# A nanobody interface with a Flavobacteriaceae sensory transduction regulator

The starting design is a nanobody (VHH) that sits against a sensory transduction regulator from Flavobacteriaceae, using all three CDR loops and part of its framework. Every structure here is a computational prediction, and every outcome is calculated from the modelled interface rather than measured.

Target sequence: MKKLFLTLLFFTGTLYSFSQNMDNSLLGEILEKNADTLGGATGNWKLLYKETPMLCVTDQTNNRMRIISPITESSNLDKDLLLDSMTANFHSALDVKYAISNGILWSVYIHPLKELTPEQIESAISQVYYAATTFGTTFTSTELIFGGGAAKEKSEPKIIEEKTRKF

Starting design: QVQLQESGGGLVQPGGSLRLSCAASGFTEFYLSMSWVRQAPGEGREWVSSIYIPGGRTYYADSVKGRFTIARDNVKNTLYLLMDSLKSDDTAVYYCARREVGDLGSVSWGQGTQVTVSS

In silico complex, binder last:
């Protein structure tokens, strides 16, 4: 009798599962867990992930969020780098994209906030990181590509003509 | 407010070496890149080298490529410029610059350190 009661209680405990809406409170906890440092304000976070700067911005009213990382000044993009970035947006960047805003090239993840799971947020942080750090080489949002990426090997950066750029 | 302070300049013979340092306070602020820029007497500013934080991408002016190395120590928040095979043409004030990404993408400048290459 006692063993049957324990078995029944154990089964009932495992049947309760539901998804929770993602909000700023839970998102802030996930960012704290994954970031090297976390700052800013709720819904407008600044973080370092593997030494790479990122912003996380939410709009709870319109059910949107972004995780973005700056890559370089857009004035440093020649035609080939721009086309490679556009090509990667279709293929190797997966759930992130290369995009320009206010003269900066960014690695960008955009998603509805409420529907996100913790695992999707952790994946988004990683993808934003890899797309930013592999810019100019593999243009990939995952670490799985080794030697087989679509990007050509480069020995010279295309942005070395900075003496005429804004400072 | 970020503050940048250069050090390590001095007098050196042709063919000699120096290591410049740039210490950043307030390094927890969001930024894109750090650079070395030099200015010889009576000349405009000349870009020397940059390091971009994503991927640690480094870039060099043709005039210094193969002789200079830019590096960043993330633990110390310090930018370095390792200068080898120095020439008289390298004589200049060397400035550290940081490209901020925040509101306006402004540039923060250090005060500079003098490098003099003379026999």
């Amino acid at each position: 009798m006692k063993k049957l009661f324990l078995t029944l209680l154990f089964f009932t405990g495992t049947l309760y599962s539901f998804s929770q809406n993602m909000d700023n409170s839970l998102l802030g906890e996930i960012l704290e867990k994954n970031a090297d440092t976390l700052g800013g304000a709720t819904g407008n976070w600044k973080l370092l992930y593997k030494e790479t700067p990122m912003l996380c911005v939410t709009d709870q009213t319109n059910n949107r969020m972004r995780i973005i990382s700056p890559i370089t000044e857009s004035s440093n993009l020649d035609k080939d780098l721009l086309l490679d970035s556009m090509t990667a947006n279709f293929h190797s960047a997966l759930d992130v994209k290369y995009a320009i805003s206010n003269g900066i090239l960014w690695s960008v993840y955009i998603h509805p906030l409420k529907e996100l799971t913790p695992e999707q947020i952790e994946s988004a942080i990683s993808q934003v990181y890899y797309a930013a750090t592999t810019f100019g080489t593999t243009f990939t949002s995952t670490e799985l590509i080794f030697g087989g990426g679509a990007a050509k090997e480069k020995s010279e950066p295309k942005i070395i003509e900075e003496k005429t750029r804004k400072f | 407010q970020v503050q940048l302070q250069e050090s390590g300049g001095g007098l050196v013979q042709p063919g000699g070496s120096l290591r410049l340092s740039c210490a950043a306070s307030g390094f927890t602020e969001f930024y894109l890149s750090m650079s070395w820029v030099r200015q010889a007497p009576g000349e405009g500013r000349e870009w020397v080298s940059s390091i971009y934080i994503p991927g640690g991408r480094t870039y060099y002016a043709d005039s210094v490529k193969g002789r200079f190395t830019i590096a960043r120590d993330n633990v110390k928040n310090t930018l370095y410029l390792l200068m080898d095979s120095l020439k008289s043409d390298d004589t200049a004030v060397y400035y550290c610059a940081r490209r901020e990404v925040g509101d306006l993408g402004s540039v923060s400048w250090g005060q500079g350190t003098q490098v003099t290459v003379s026999s």

Numbering runs sequentially along each chain, not by an antibody scheme. In the binder's CDR1, Phe30 lies on a target strand surface formed by Lys46, Pro53, Met54 and Leu55. In CDR2, Tyr52 hydrogen-bonds to target Glu73, Asn76 and Glu162, while Pro54 meets Ala132 on a target helix. In CDR3, Arg99 forms a salt bridge with target Glu73, and Val101 rests on target Pro70. Framework residues Trp47 and Trp109 both contact target Phe167.

Each mutant is built on and compared with the reference, the best design so far. Edits always refer to the binder.

## CDR1 and CDR2 against the strands and helix

Phe30Val + Gly55Asp comes out far behind the starting design in the prediction, and the mutant cannot be placed reliably on the target. Valine probably cannot cover the strand surface as the Phe30 ring does, while aspartate adds bulk and charge where Gly55 only grazes target Thr133. Either edit could be responsible.

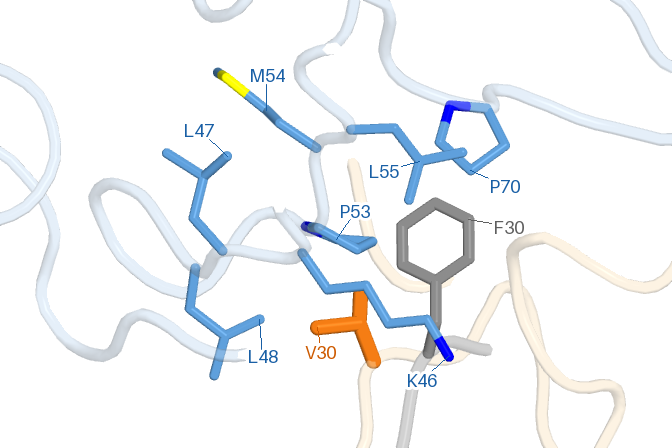
Phe30Val near target Lys46, Pro53, Met54 and Leu55, with the old side chain gray, the new one orange and target residues blue. Here and below, any dashes link polar atoms that lie close in one sampled model; the text counts only contacts that most of the models share.

Pro54Ile leaves computed binding about the same. Isoleucine keeps the contact with target Ala132 and extends to Thr52 and Thr133, but binder Arg57 loses its hydrogen bonds to the backbone of target Ile71 and Ala132. Gains and losses may cancel, and the edit is not kept.

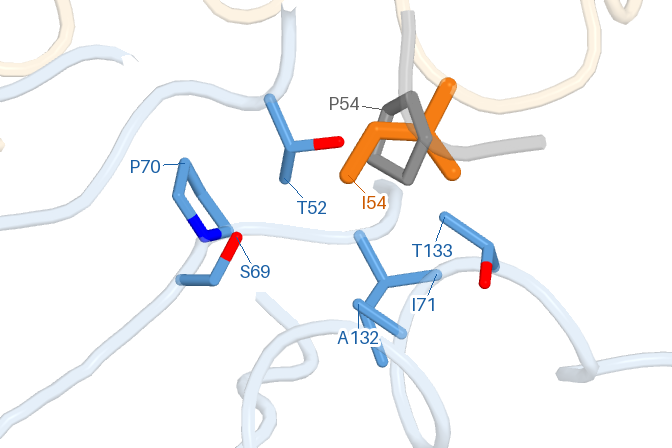
Pro54Ile beside target Thr52, Ile71, Ala132 and Thr133.

With Tyr31Asp + Pro54Asn, computed binding goes down sharply. In the reference, Tyr31 only brushes target Pro53, and Pro54 rests against target Ala132; the mutant has no dependable pose. A polar amide may suit that alanine's methyl group poorly, though the new CDR1 charge could also matter.

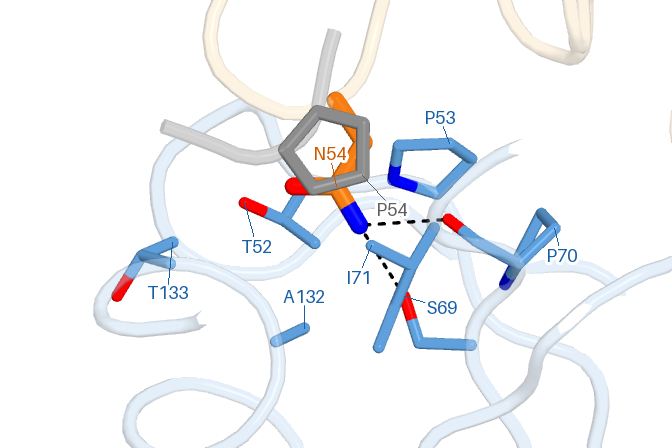
Pro54Asn among target Thr52, Pro53, Ala132 and Thr133.

## CDR2 and the target's C-terminal loop

Tyr59Phe is computed to be roughly neutral. Without its hydroxyl, this CDR2 ring still touches target Ile160 but leaves Pro157, and binder Ser35 parts from target Phe167. The hydroxyl seems to contribute little. The reference is unchanged.

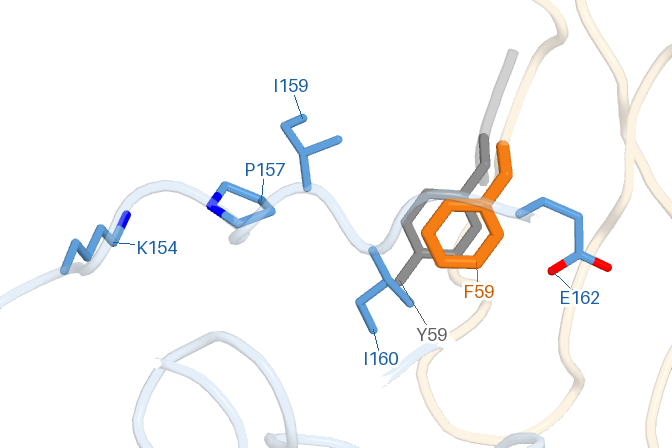
Tyr59Phe near target Pro157, Ile159 and Ile160.

Ile53Gly + Gly55Ala comes out behind in the prediction. The edits remove the side chain lying on target Pro53 and add a methyl group near target Thr133, and the binder's placement becomes uncertain. Moving a glycine may also alter the shape of CDR2, so lost packing is only one possible cause.

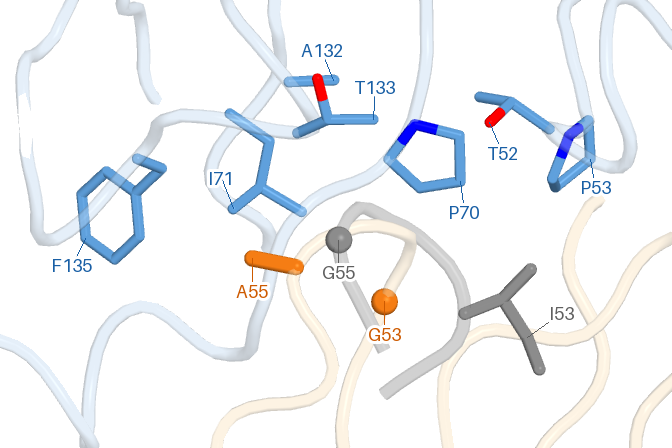
Ile53Gly + Gly55Ala with target Pro53, Ala132, Thr133 and Phe135.

Ser35Met + Tyr59Arg draws about level with the reference in the prediction and is not carried forward. Arg59 trades the tyrosine's packing against target Pro157 and Ile160 for a hydrogen bond to Asn76. The binder shifts, and both position 35 in CDR1 and Trp109 lose touch with target Phe167. The new polar contact may offset these losses.

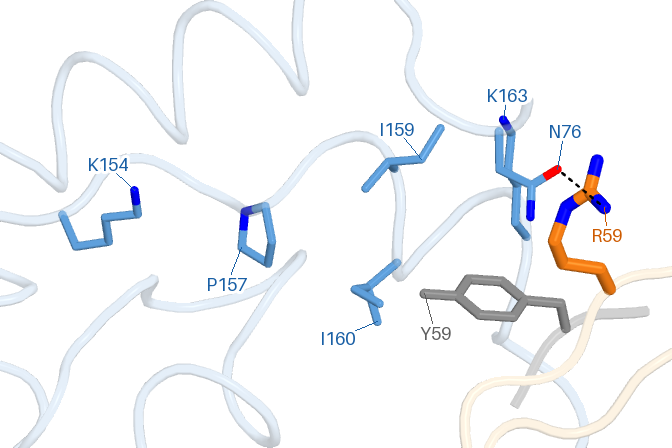
Tyr59Arg near target Asn76, Pro157 and Ile160.

## CDR2 and CDR3 along the strand from Pro70 to Glu73

Tyr59Trp + Arg99Asp is computed to be strongly unfavorable. No trustworthy arrangement of the complex emerges. Arg99 normally pairs with target Glu73, so aspartate would replace attraction with repulsion. That is a plausible cause, but the larger ring near target Pro157 and Ile160 cannot be excluded.

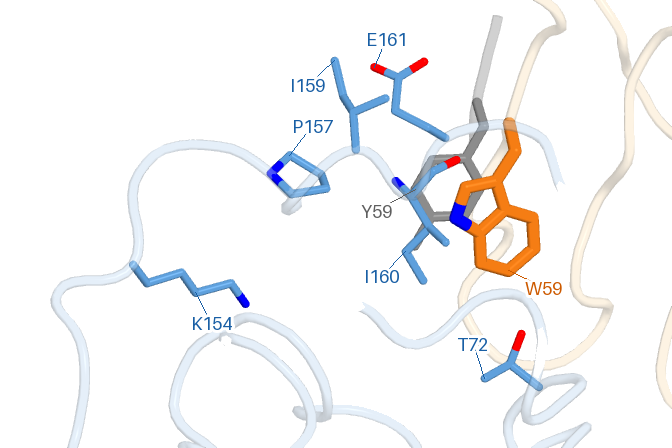
Tyr59Trp beside target Pro157, Ile159 and Ile160.

Pro54Arg + Val101Phe falls far behind in the prediction. Compact side chains against target Ala132 and Pro70, respectively, give way to much larger ones, and the model no longer settles on a pose. Crowding at either site could explain this, as could burying the arginine's charge.

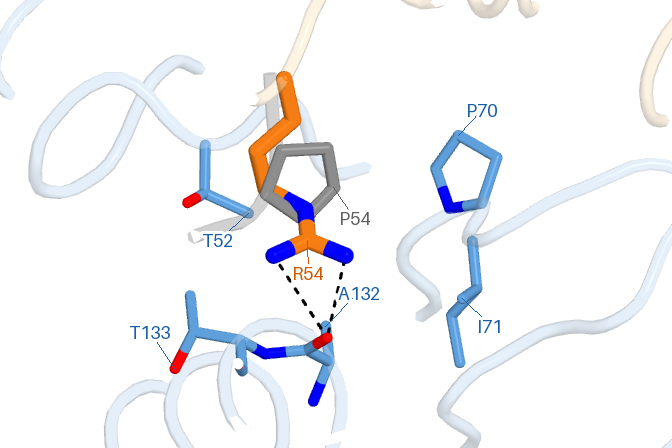
Pro54Arg with target Thr52, Pro70, Ile71 and Ala132.

For Tyr52Gly + Arg57Pro, computed binding drops steeply, and the docking is unreliable. Glycine removes both the ring lying on target Thr72 and Glu73 and its hydrogen-bonding hydroxyl. Proline cannot donate the hydrogen bonds that Arg57 makes to the target backbone, and it may also distort CDR2.

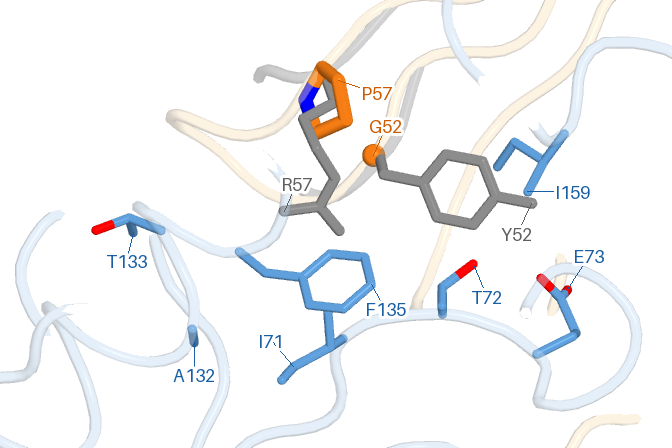
Tyr52Gly + Arg57Pro, laid onto the reference pose, near target Ile71, Thr72, Glu73 and Ala132.

Ile53Ala + Pro54Val comes out ahead in the prediction and becomes the reference. Ala53 still reaches target Pro53, while Val54 spreads beyond target Ala132 to Thr52, Pro53, Ile71 and Thr133. Binder Arg57 exchanges a backbone hydrogen bond at target Ile71 for one at Phe135. A small branched side chain appears to fill the space between strands and helix well, although its smaller neighbor may be what allows the fit.

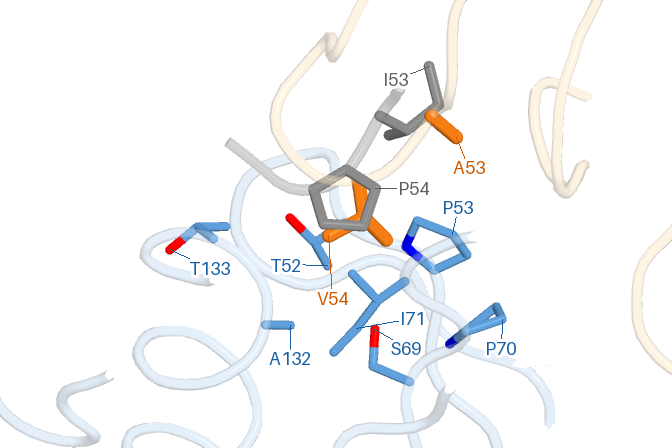
Ile53Ala + Pro54Val among target Thr52, Pro53, Ile71, Ala132 and Thr133.

Tyr52Ile + Val101Ala is computed to be far less favorable than this reference, with no clear binding geometry. Isoleucine cannot reproduce the tyrosine's hydrogen bonds to target Glu73 and Asn76. Alanine offers less surface where Val101 now meets target Leu55, Pro70 and Trp106. Both replacements of Tyr52 accompany large predicted losses, but neither isolates it.

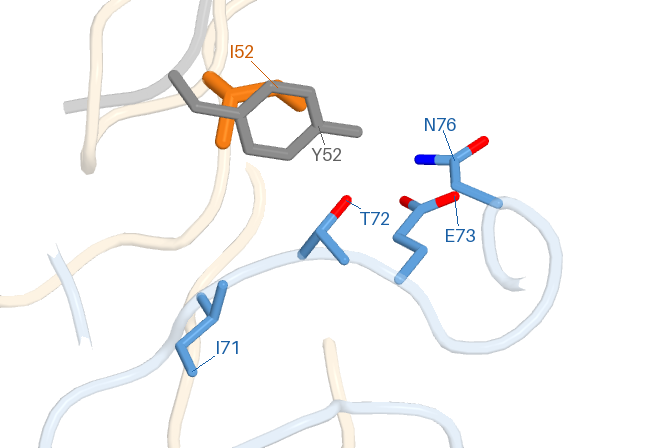
Tyr52Ile beside target Ile71, Thr72, Glu73 and Asn76.

## CDR1 on either side of Phe30

With Glu29Lys, computed binding goes up, and this mutant takes over as the reference. Both side chains lie against target Leu48, so the gain is probably electrostatic: target Glu51 is nearby and should prefer a positive neighbor. Elsewhere, a close approach between two acids, binder Asp62 and target Glu161, disappears.

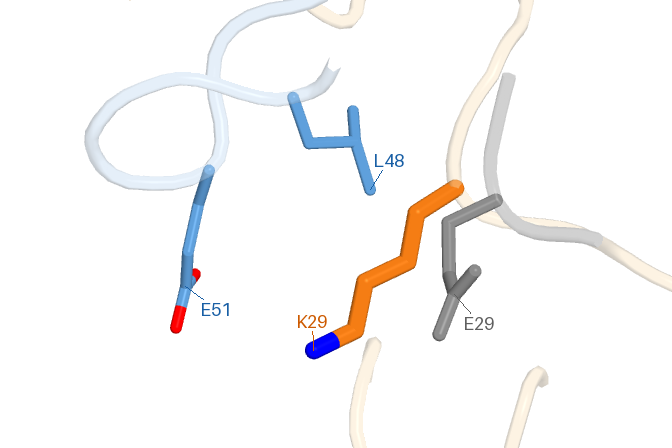
Glu29Lys next to target Leu48 and Glu51.

Tyr31Trp is computed to be unfavorable and is dropped. Either ring only skims target Pro53, but in the mutant, neighboring Phe30 leaves target Pro53, Met54 and Leu55 and meets Leu48. Despite new CDR3 contacts, displacing Phe30 seems costly. A residue with little contact of its own can still influence how its neighbor sits.

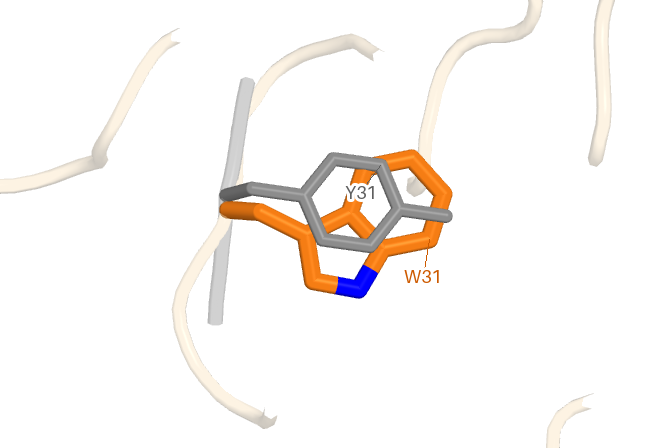
Tyr31Trp, with no target residue close enough to be drawn.

## CDR2 and the far end of CDR3

Val54Thr + Ser106His lands far behind the reference in the prediction. Threonine is about the size of valine, but polar: it gains a hydrogen bond to the backbone of target Pro70 while giving up packing against Thr52, Pro53 and Pro70. Position 106 has no stable target contact before or after. Lost nonpolar packing is therefore the likelier cause, though histidine could act indirectly through CDR3.

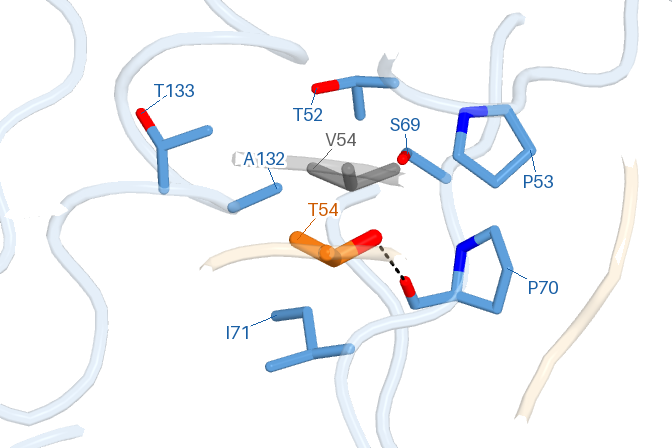
Val54Thr among target Thr52, Pro53, Pro70, Ala132 and Thr133.

Tyr59Leu + Gly105Asp is computed to be favorable, and both edits are kept. Leu59 makes only glancing contact with target Asn76, whereas the tyrosine lies against Asn76 and Pro157. Position 105 has no steady partner in either form, so the edited residues' own contacts do not explain the gain. Binder Leu104, however, now settles against target Gly103 and Ile104, which suggests a useful adjustment of CDR3.

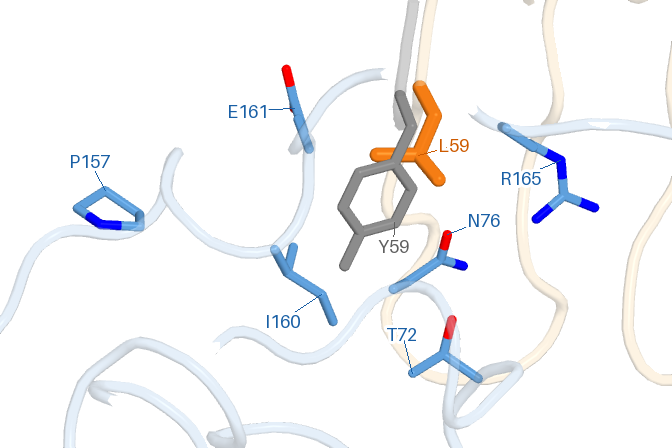
Tyr59Leu near target Asn76, Pro157 and Ile160.

## The whole interface

The best design carries Glu29Lys + Ile53Ala + Pro54Val + Tyr59Leu + Gly105Asp. It comes out far ahead of the start in the prediction, with a confidently modelled interface.

Final design: QVQLQESGGGLVQPGGSLRLSCAASGFTKFYLSMSWVRQAPGEGREWVSSIYAVGGRTLYADSVKGRFTIARDNVKNTLYLLMDSLKSDDTAVYYCARREVGDLDSVSWGQGTQVTVSS

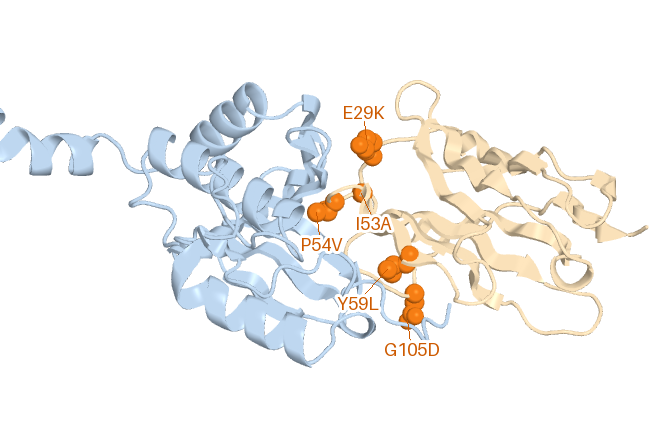
The final complex, with the target pale blue, the binder pale orange and the side chains that differ from the start as orange spheres.

The predictions favor nonpolar packing across the target's strands. The binder supplies an aromatic Phe30 over target Pro53 to Leu55, a compact Val101 against target Pro70 and Trp106, and Leu104 on target Gly103 and Ile104. Between strands and helix, the preferred pairing is a small Ala53 with a branched, nonpolar Val54. The framework tryptophans cover target Phe167.

The target's acidic residues call for complementary partners in these models: binder Lys29 forms a salt bridge with Glu51, while Arg99 and the hydrogen-bonding Tyr52 engage Glu73. Binder position 59 is more permissive, accepting phenylalanine and, alongside other edits, arginine or leucine.

The predictions disfavor tryptophan at binder position 31 and favor lysine over glutamate at 29. With less certainty, because the evidence comes from paired edits, they also argue against an acid at 99, polar or charged residues at 54, glycine at 53, shrinking Phe30, resizing Val101, and replacing Tyr52 or Gly55.